Target, a PD(D/E)XK endonuclease domain-containing protein from Rhodopirellula: MKPNKQITGNVGMYYACFQLSKLGLNVLPTSRNARGADIIVYNEEQTKFSTVQVKAMTKLTNISLGKSTDLVQCDWWVVVMNVYEQPFAHVLTRSEVIDSAKLYSDCHWAQGKALATSHTLNAWERISECLVT

Starting minibinder: MSKVEEILKAKKELRKIAEKIAKKLIKEKPKTNQELFDVALEANELLTDEIWELFGIKDIEEWWEIQDKSPKVEKLFYALNEMIADEVYKNQ

The predicted pose of the binder on its target:
Amino acid sequence: MKPNKQITGNVGMYYACFQLSKLGLNVLPTSRNARGADIIVYNEEQTKFSTVQVKAMTKLTNISLGKSTDLVQCDWWVVVMNVYEQPFAHVLTRSEVIDSAKLYSDCHWAQGKALATSHTLNAWERISECLVT
Amino acid sequence: MSKVEEILKAKKELRKIAEKIAKKLIKEKPKTNQELFDVALEANELLTDEIWELFGIKDIEEWWEIQDKSPKVEKLFYALNEMIADEVYKNQ
């Protein structure tokens, strides 16, 4: 049985928080998506911050970005897969999401195939490495 | 018959599926741009689930291969997603 999308998104967000916290980062979860970033993550010294958008998906198909890529604002996208089983994630920079996109009709579509690589798979350290002073 | 041919012959059925998905998502009453974006992601997942079930698609790599082999299937999939998004937008 699959809960509604709000609960599913929250499971994905808490999974990302768990993984980032394990790296020794300060992790500030926000409310769900309605406020921009899902997570604000920062170093111990509080001198470097990153914003993280979390998407929980069962299949990393192509993802609509809309008519403009302006909604891709966070430093990172984390796509959490299999949230109710053995979860894993693809850790993606903003530029990787935008650069993967193809224009079909009037909409930009991030290409899951281009994003779901061994480089991005469970690559939580990509985020922590950007926060080192 | 290949899965590509089966999908392309099922356009009318797939449009009916997309309409059912749109009706479901309209009930969520999305208002903000972020909420509309989240609904578009849910639509994509629901439509993909239906297509995989209907045509016996086993995994994401097979789905990518079908789209690589057939720009027509790829275009149909995007058109169905856009139809759902447009219908949800009209009814917000």

Every structure here is computed, and every binding outcome is inferred from those structures rather than measured.

## Step 1: E42→Q/E74→D/Y78→R/E82→D

In the starting design, our first baseline, E42 rests against target K5 and E74 grazes N62 and Q111. Y78 hydrogen-bonds to that same pair and lies on Y104 and W109, while E82 touches C107.

The variant's predicted grip is about as tight as before, so the baseline stays. R78 loses the hydrogen bonds but still covers target Y104 and W109, and Q42 keeps its K5 contact. Arginine's long, flat-tipped side chain can lie against rings, which may let it stand in for tyrosine.

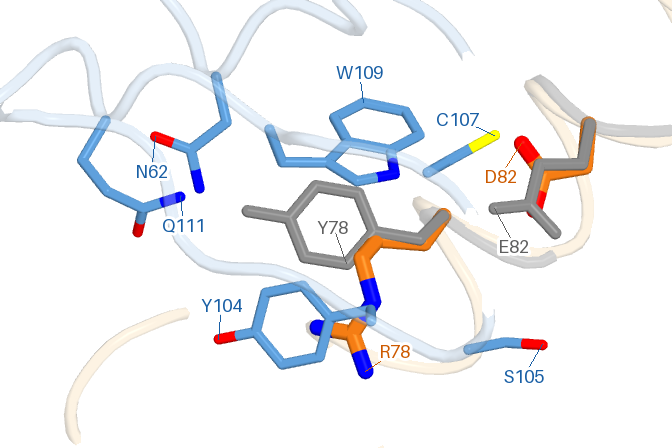
Y78→R/E82→D near target N62, Y104 and W109, with old side chains gray, new ones orange and target residues blue. Here and below, any dashes link polar atoms that lie close in one sampled model; some don't hold up in repeat predictions, and the text doesn't count them.

## Step 2: E35→D/E45→A/Y78→D/E82→L

E35 has no stable partner, and E45 brushes target A56, M57 and T58. Y78 and E82 sit on the target patch formed by Y104, C107 and W109.

This variant is modelled as a badly compromised binder, with no reliable placement on the target. D78 is a plausible culprit, since a short, charged side chain covers aromatic rings poorly, but nothing separates it from the other three mutations.

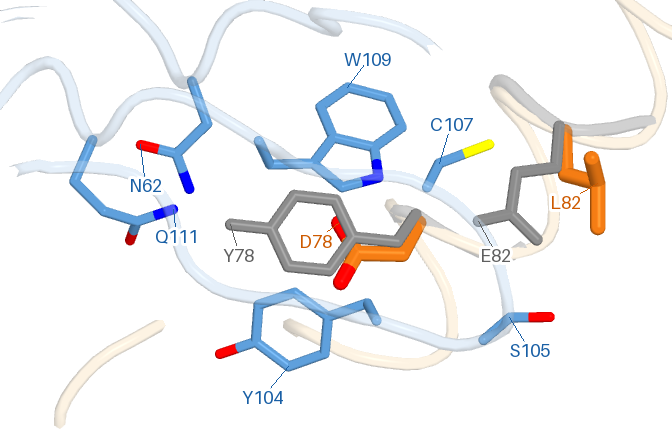
E82→L/Y78→D overlaid on the baseline pose, near target Y104, C107 and W109.

## Step 3: E28→A/N33→Y/I60→K/Y78→F

E28, in helix 1, forms a salt bridge with target K5. Binder N33 touches target L71, I60 touches T61, and Y78 hydrogen-bonds to N62 and Q111.

The predicted result is a large loss relative to the baseline, and no trustworthy complex emerges. Removing an acid and adding a lysine may be unwelcome on this lysine-rich surface. The effect of dropping the Y78 hydroxyl can't be read separately.

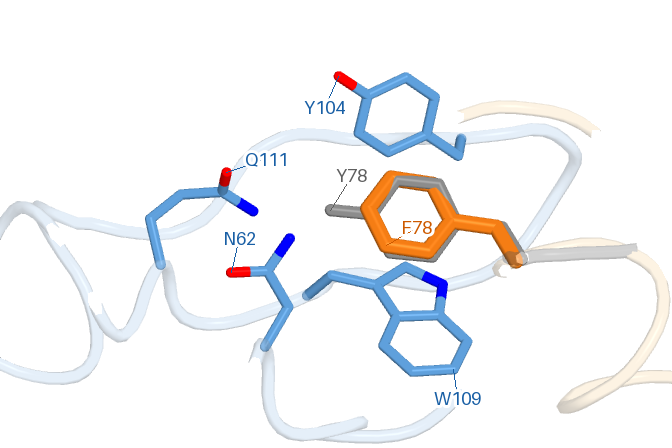
Y78→F superimposed on the baseline pose, with target N62, Y104, W109 and Q111.

## Step 4: Q34→E/K75→N/N81→Q/Y89→E

Q34, in helix 2, only skims target N33, Q53 and K55. In helix 4, N81 leans on target W109, while K75 and Y89 have no lasting contacts.

These mutations make for a far better predicted binder, and all four enter the baseline. E34 forms a salt bridge with target R32, despite a like charge nearby. N75 reaches target Y104, and the longer Q81 hydrogen-bonds to N62 while keeping W109. E89 still has no steady partner. Binder N44 adds a hydrogen bond to target N62, though D38 and L41 lose K55. The new polar pairings and more negative charge probably help, but the credit is shared.

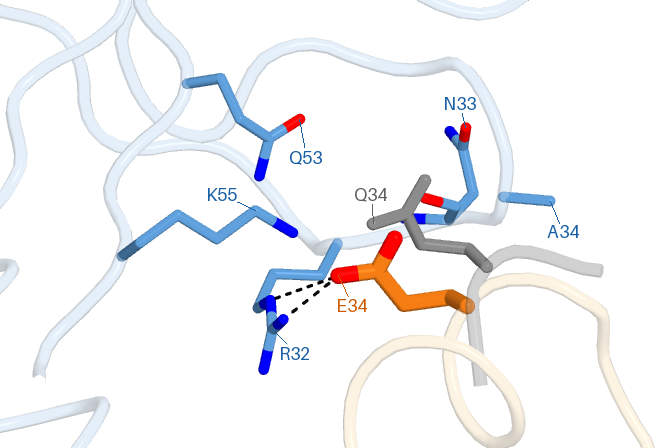
Q34→E beside target R32, N33, Q53 and K55.

## Step 5: E42→D/E45→Q/E74→H/F77→L

In the new baseline, E42 touches target K5, E45 hydrogen-bonds to T58, E74 pairs with K102, and F77 rests on T61 and N62.

The modelled grip is much looser than before. Q45 actually gains hydrogen bonds along target T58 to T61, and H74 bonds to N62 and Y104. However, the K102 salt bridge disappears, L77 loses contact, and binder N44 lets go of target N62. The new bonds apparently don't repay those losses, or the removal of two negative charges.

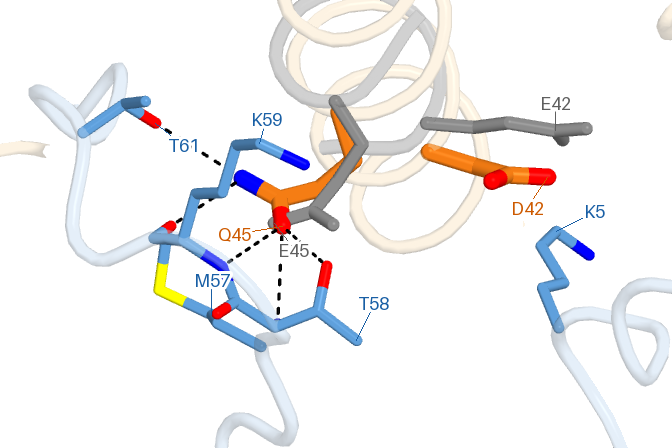
E45→Q/E42→D with target K5, M57, T58, K59 and T61.

## Step 6: L41→E/T48→E/I60→S/A79→V

L41 sits against target M57, T48 against K59, I60 against L60 and T61, and A79 against Y104.

The variant behaves as a much weaker binder in the prediction. E41 picks up salt bridges to target K5 and K55, and E48 hydrogen-bonds to T61, but S60 and V79 hardly reach their partners. Binder N44 also loses hydrogen bonds to target T61 and N62. Extra charge pairs seem not to replace a close nonpolar fit.

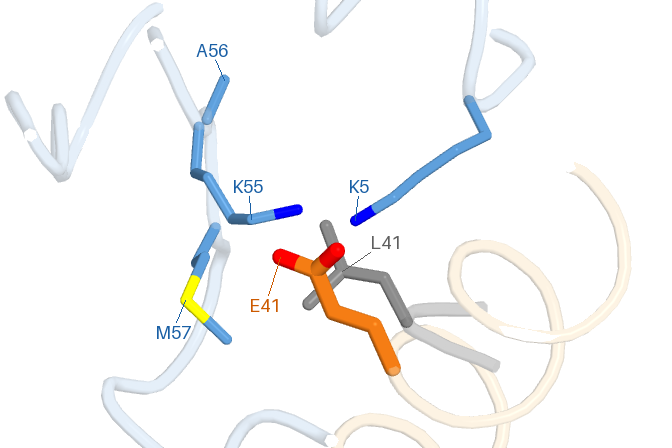
L41→E among target K5, K55, A56 and M57.

## Step 7: N33→H/A40→I/L41→A/E42→R

All four sites are in helix 2. Binder N33 grazes target A34, A40 has no steady contact, L41 touches M57, and E42 touches K5.

Computed binding falls far below the baseline. I40 reaches target W109, but H33 and A41 make no stable contact, and R42 puts a positive charge beside K5. Repulsion there and the lost packing on M57 are both reasonable explanations.

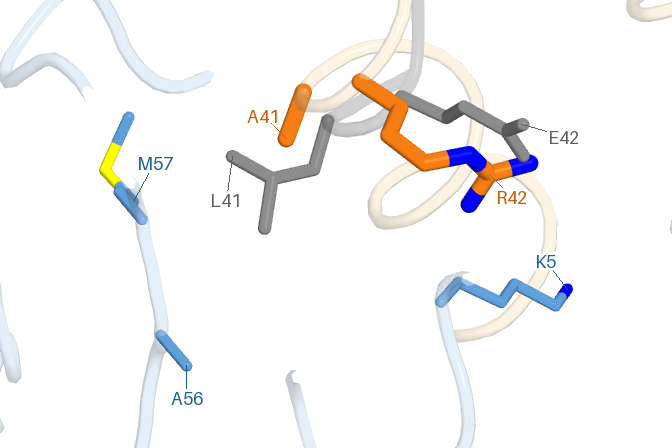
E42→R/L41→A next to target K5, A56 and M57.

## Step 8: E34→W/E45→P/D68→S/E82→R

E34 and D68 form salt bridges with target R32 and K113, and E45 hydrogen-bonds to T58. E82 lies on target Y104 and W109, close to the like-charged D106.

The set makes for a far worse predicted binder, whose position on the target is unresolved. Arginine might suit target D106, but four acids vanish at once and proline is likely to distort helix 2, so any local benefit would be hidden.

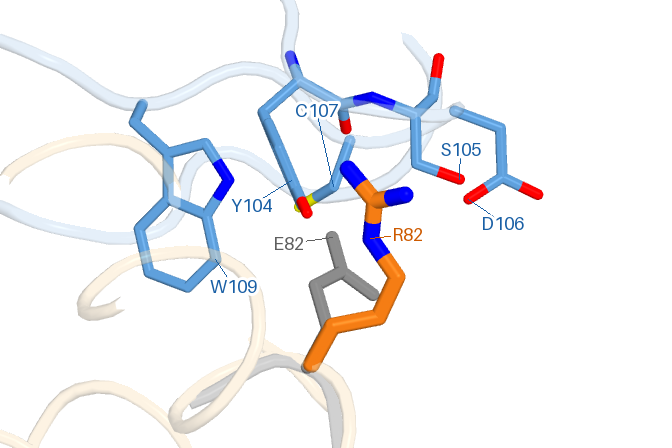
E82→R placed on the baseline pose, near target Y104, D106 and W109.

## Step 9: N33→I/N44→L/D68→Q/Y78→F

Binder N33 skims target A34, and N44 hydrogen-bonds to T61 and N62, including the N62 backbone. D68 pairs with target K113, while Y78 covers Y104 and W109 and bonds to Q111.

The expected hold on the target is far weaker. L44 can't make side-chain hydrogen bonds and scarcely touches the target, and Q68 keeps only a hydrogen bond to K113. F78 loses the Q111 bond but still covers both rings, so I would suspect positions 44 and 68 first.

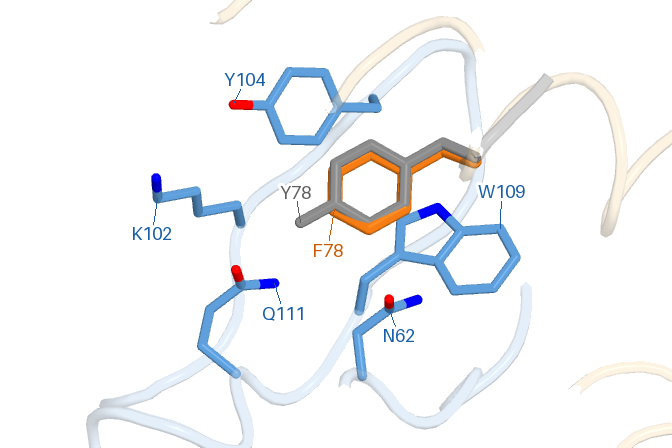
Y78→F with target N62, K102, Y104, W109 and Q111.

## Step 10: N44→Q/I60→W/A79→L/Q81→N

N44 and Q81 both hydrogen-bond to target N62. I60 touches target L60 and T61, and A79 touches Y104.

The prediction is a severely compromised binder with no dependable pose. Both amides keep their chemistry but change length, which could spoil their reach to target N62. The bulkier W60 and L79 might also crowd the interface.

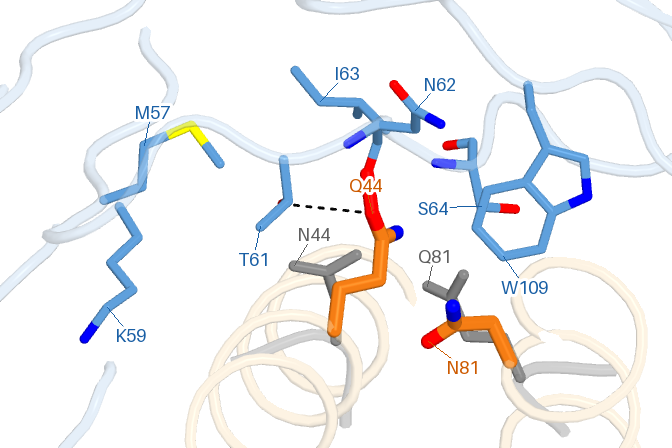
N44→Q/Q81→N around target T61, N62, S64 and W109.

## Step 11: E45→V/E74→Q/Y78→W/A79→F

E45 bonds to target T58, E74 pairs with K102, and Y78 and A79 share the surface of Y104.

Predicted binding shows a large loss, and the binder finds no convincing placement. V45 has no polar group for target T58, and Q74 has no charge for K102. Two enlarged neighbours may also be too much for the space over Y104, though no structure confirms that.

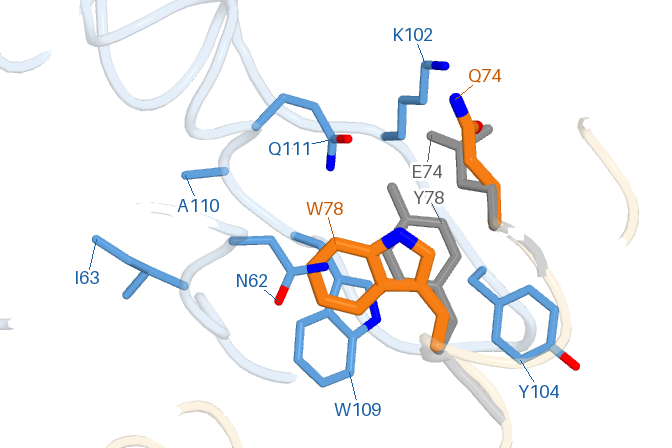
Y78→W/E74→Q laid over the baseline pose, near target N62, K102, Y104 and W109.

## Step 12: W52→M/E74→D/Y78→F/E82→Y

W52 rests on target K59, and E74 pairs with K102. Y78 and E82 both touch target Y104 and W109, with Y78 bonded to Q111 and E82 near the acidic D106.

This makes for a better predicted binder, and all four mutations are carried forward. Y82 spreads over target Y104, S105, C107 and W109 and hydrogen-bonds to S105. F78 contacts K102, Y104, W109 and Q111, D74 bridges both K102 and K113, and M52 keeps K59. Replacing an acid near target D106 with a ring plausibly suits this aromatic patch. F78 also appeared in steps 3 and 9, so its value can't be judged apart from its companions.

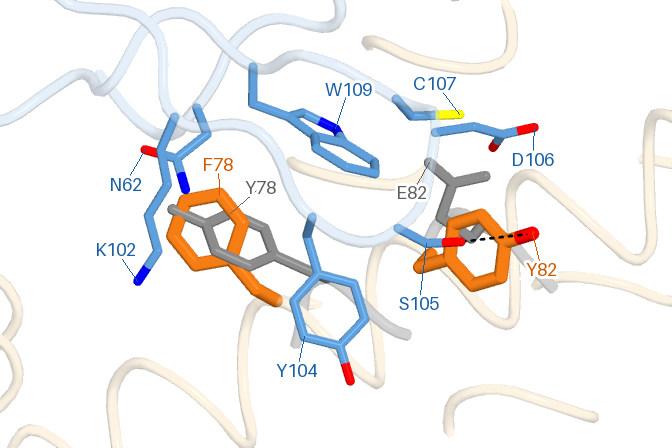
E82→Y/Y78→F over target Y104, S105, D106, C107 and W109.

## Step 13: E42→D/N44→D/I60→V/Y82→F

E42 now forms a salt bridge with target K5, N44 bonds to the N62 backbone, I60 touches L60, and Y82 bonds to S105.

The predicted grip loosens sharply. D42 keeps its salt bridge, but D44 switches its hydrogen bonds to target S64 and W109. F82 keeps the packing without the S105 bond. V60 hardly reaches target L60, and binder W64 loses its bond to that residue's backbone. These small slips may add up.

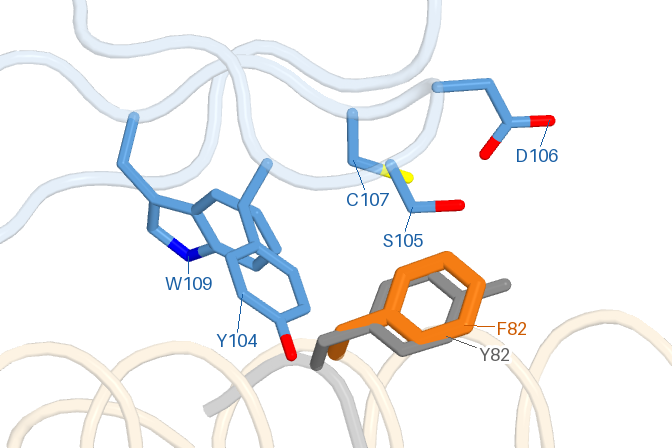
Y82→F against target Y104, S105, C107 and W109.

## Step 14: V39→L/E45→R/I60→P/F77→L

V39 grazes target K5, and F77 grazes T61 and N62. E45 touches target M57 and bonds to T58, while I60 touches L60.

The variant is computed to be a heavily impaired binder, without a credible bound arrangement. R45 reverses a charge near target K59, and P60 may disturb helix 3. Either could be enough.

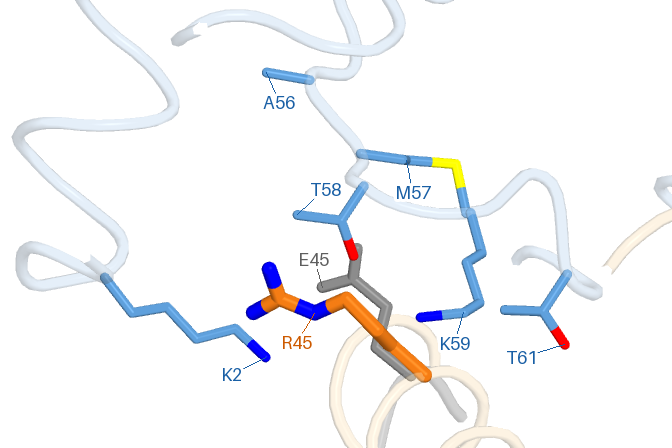
E45→R overlaid on the baseline pose, near target K2, M57, T58 and K59.

## Step 15: E28→Q/F78→N/Q81→N/Y82→E

E28 pairs with target K5. F78, Q81 and Y82 together cover target W109, with hydrogen bonds from Q81 to N62 and from Y82 to S105.

Modelled binding drops far below the baseline, leaving no reliable pose. Earlier baselines worked with E82, and the start had N81, but both had a ring at 78. Stripping both rings together probably leaves too little to cover the target's aromatic patch, and losing the E28 charge may contribute.

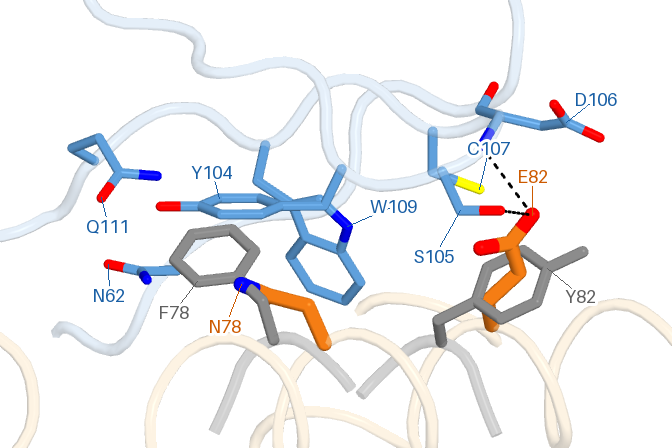
Y82→E/F78→N near target N62, Y104, D106 and W109.

## Step 16: V39→A/L41→A/I60→T/Q67→L

L41 packs against target M57 and I63, and I60 against L60. V39 and Q67 only brush target K5 and K113, respectively.

The outcome is a far worse predicted binder. Both alanines lose contact, T60 shifts to target K59, and L67 makes a backbone hydrogen bond to K113. Binder F37 also trades target L65 for K55 and I63. As in step 7, shrinking L41 likely removes useful hydrophobic contact.

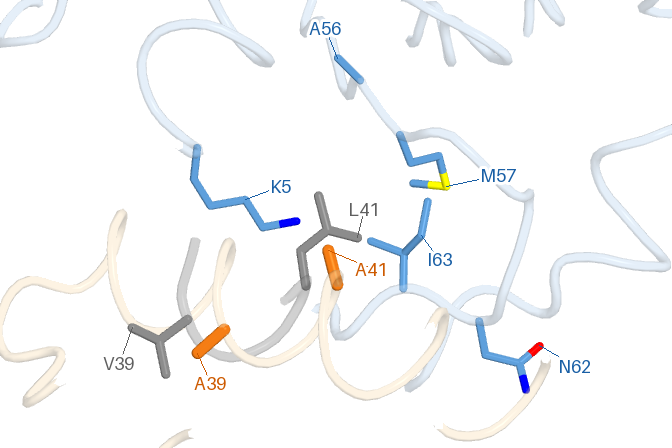
L41→A/V39→A with target K5, M57 and I63.

## Step 17: E34→F/M52→F/F78→A/Q81→N

E34 touches target R32 and bonds to the backbone of target N33, while M52 rests on K59. F78 spans four target residues, and Q81 bonds to N62.

The computed grip is much weaker. F52 keeps target K59, but F34 loses R32 and the hydrogen bond. A78 touches only Y104, and N81 keeps W109 without reaching N62. Helix 4 appears to need larger side chains here, although the change at 34 could matter too.

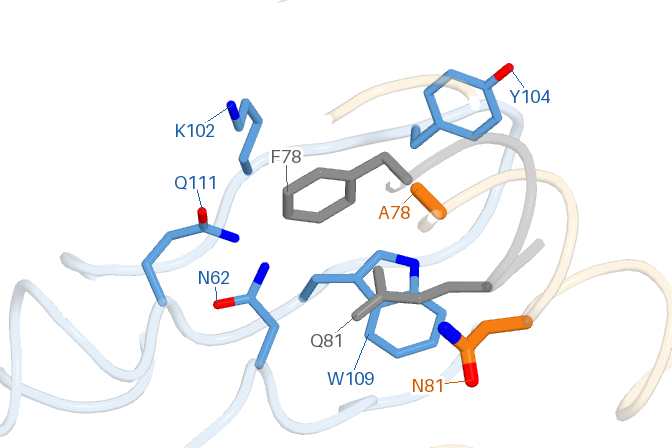
F78→A/Q81→N facing target N62, K102, Y104, W109 and Q111.

## Step 18: D38→N/V39→I/L41→A/E89→K

D38 and V39 skim target K5, L41 sits on M57 and I63, and E89 now forms a salt bridge with K67.

The model gives a greatly weakened binder that settles into no dependable position. K89 would face a like charge at target K67, N38 removes another acid, and A41 gives up the leucine's bulk. Their separate costs are unknown.

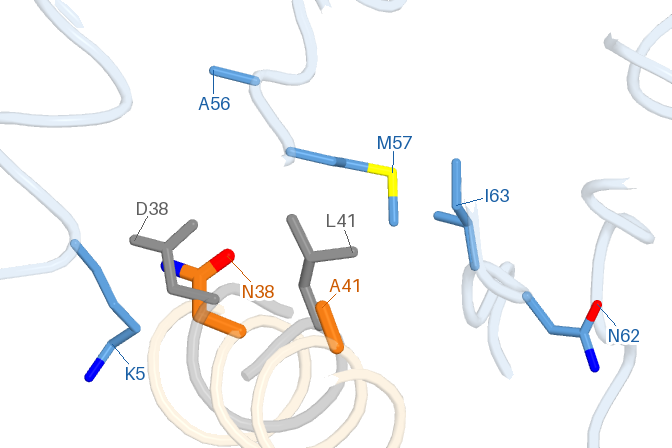
L41→A/D38→N near target K5, M57 and I63.

## What the predictions favor

The best design comes from step 12 and includes the step 4 mutations. Its interface is confidently modelled, and it is predicted to bind far better than the start.

Final sequence: MSKVEEILKAKKELRKIAEKIAKKLIKEKPKTNEELFDVALEANELLTDEIMELFGIKDIEEWWEIQDKSPKVDNLFFALQYMIADEVEKNQ

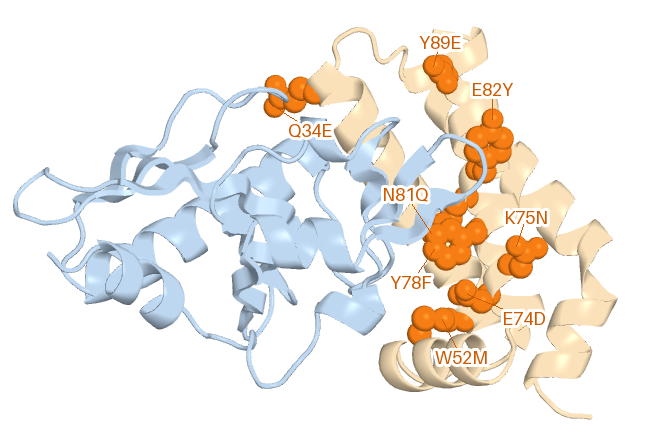
The whole final complex, with the target pale blue, the binder pale orange and side chains that differ from the start as orange spheres.

Every step changes four residues, so these preferences are inferences. On helix 4, the predictions favor broad coverage of target Y104 and W109: rings at binder positions 78 and 82, a hydroxyl at 82 for target S105, and a small alanine at 79.

Along target M57 to I63, they favor a mixed surface. Binder L41, I60 and W64 supply hydrophobic packing, while E45 and T48 hydrogen-bond to target T58 and T61. N44 and Q81 offer amides of suitable length to target N62.

Around these, they favor acids facing the target's basic residues: binder E28 and E42 at K5, E34 by R32, D49 at K2 and K59, D68 and D74 at K113 and K102, and E89 at K67. They argue against positive charges beside those lysines, prolines in the helices, small side chains at 41 or 78, and giving up nonpolar packing for extra salt bridges.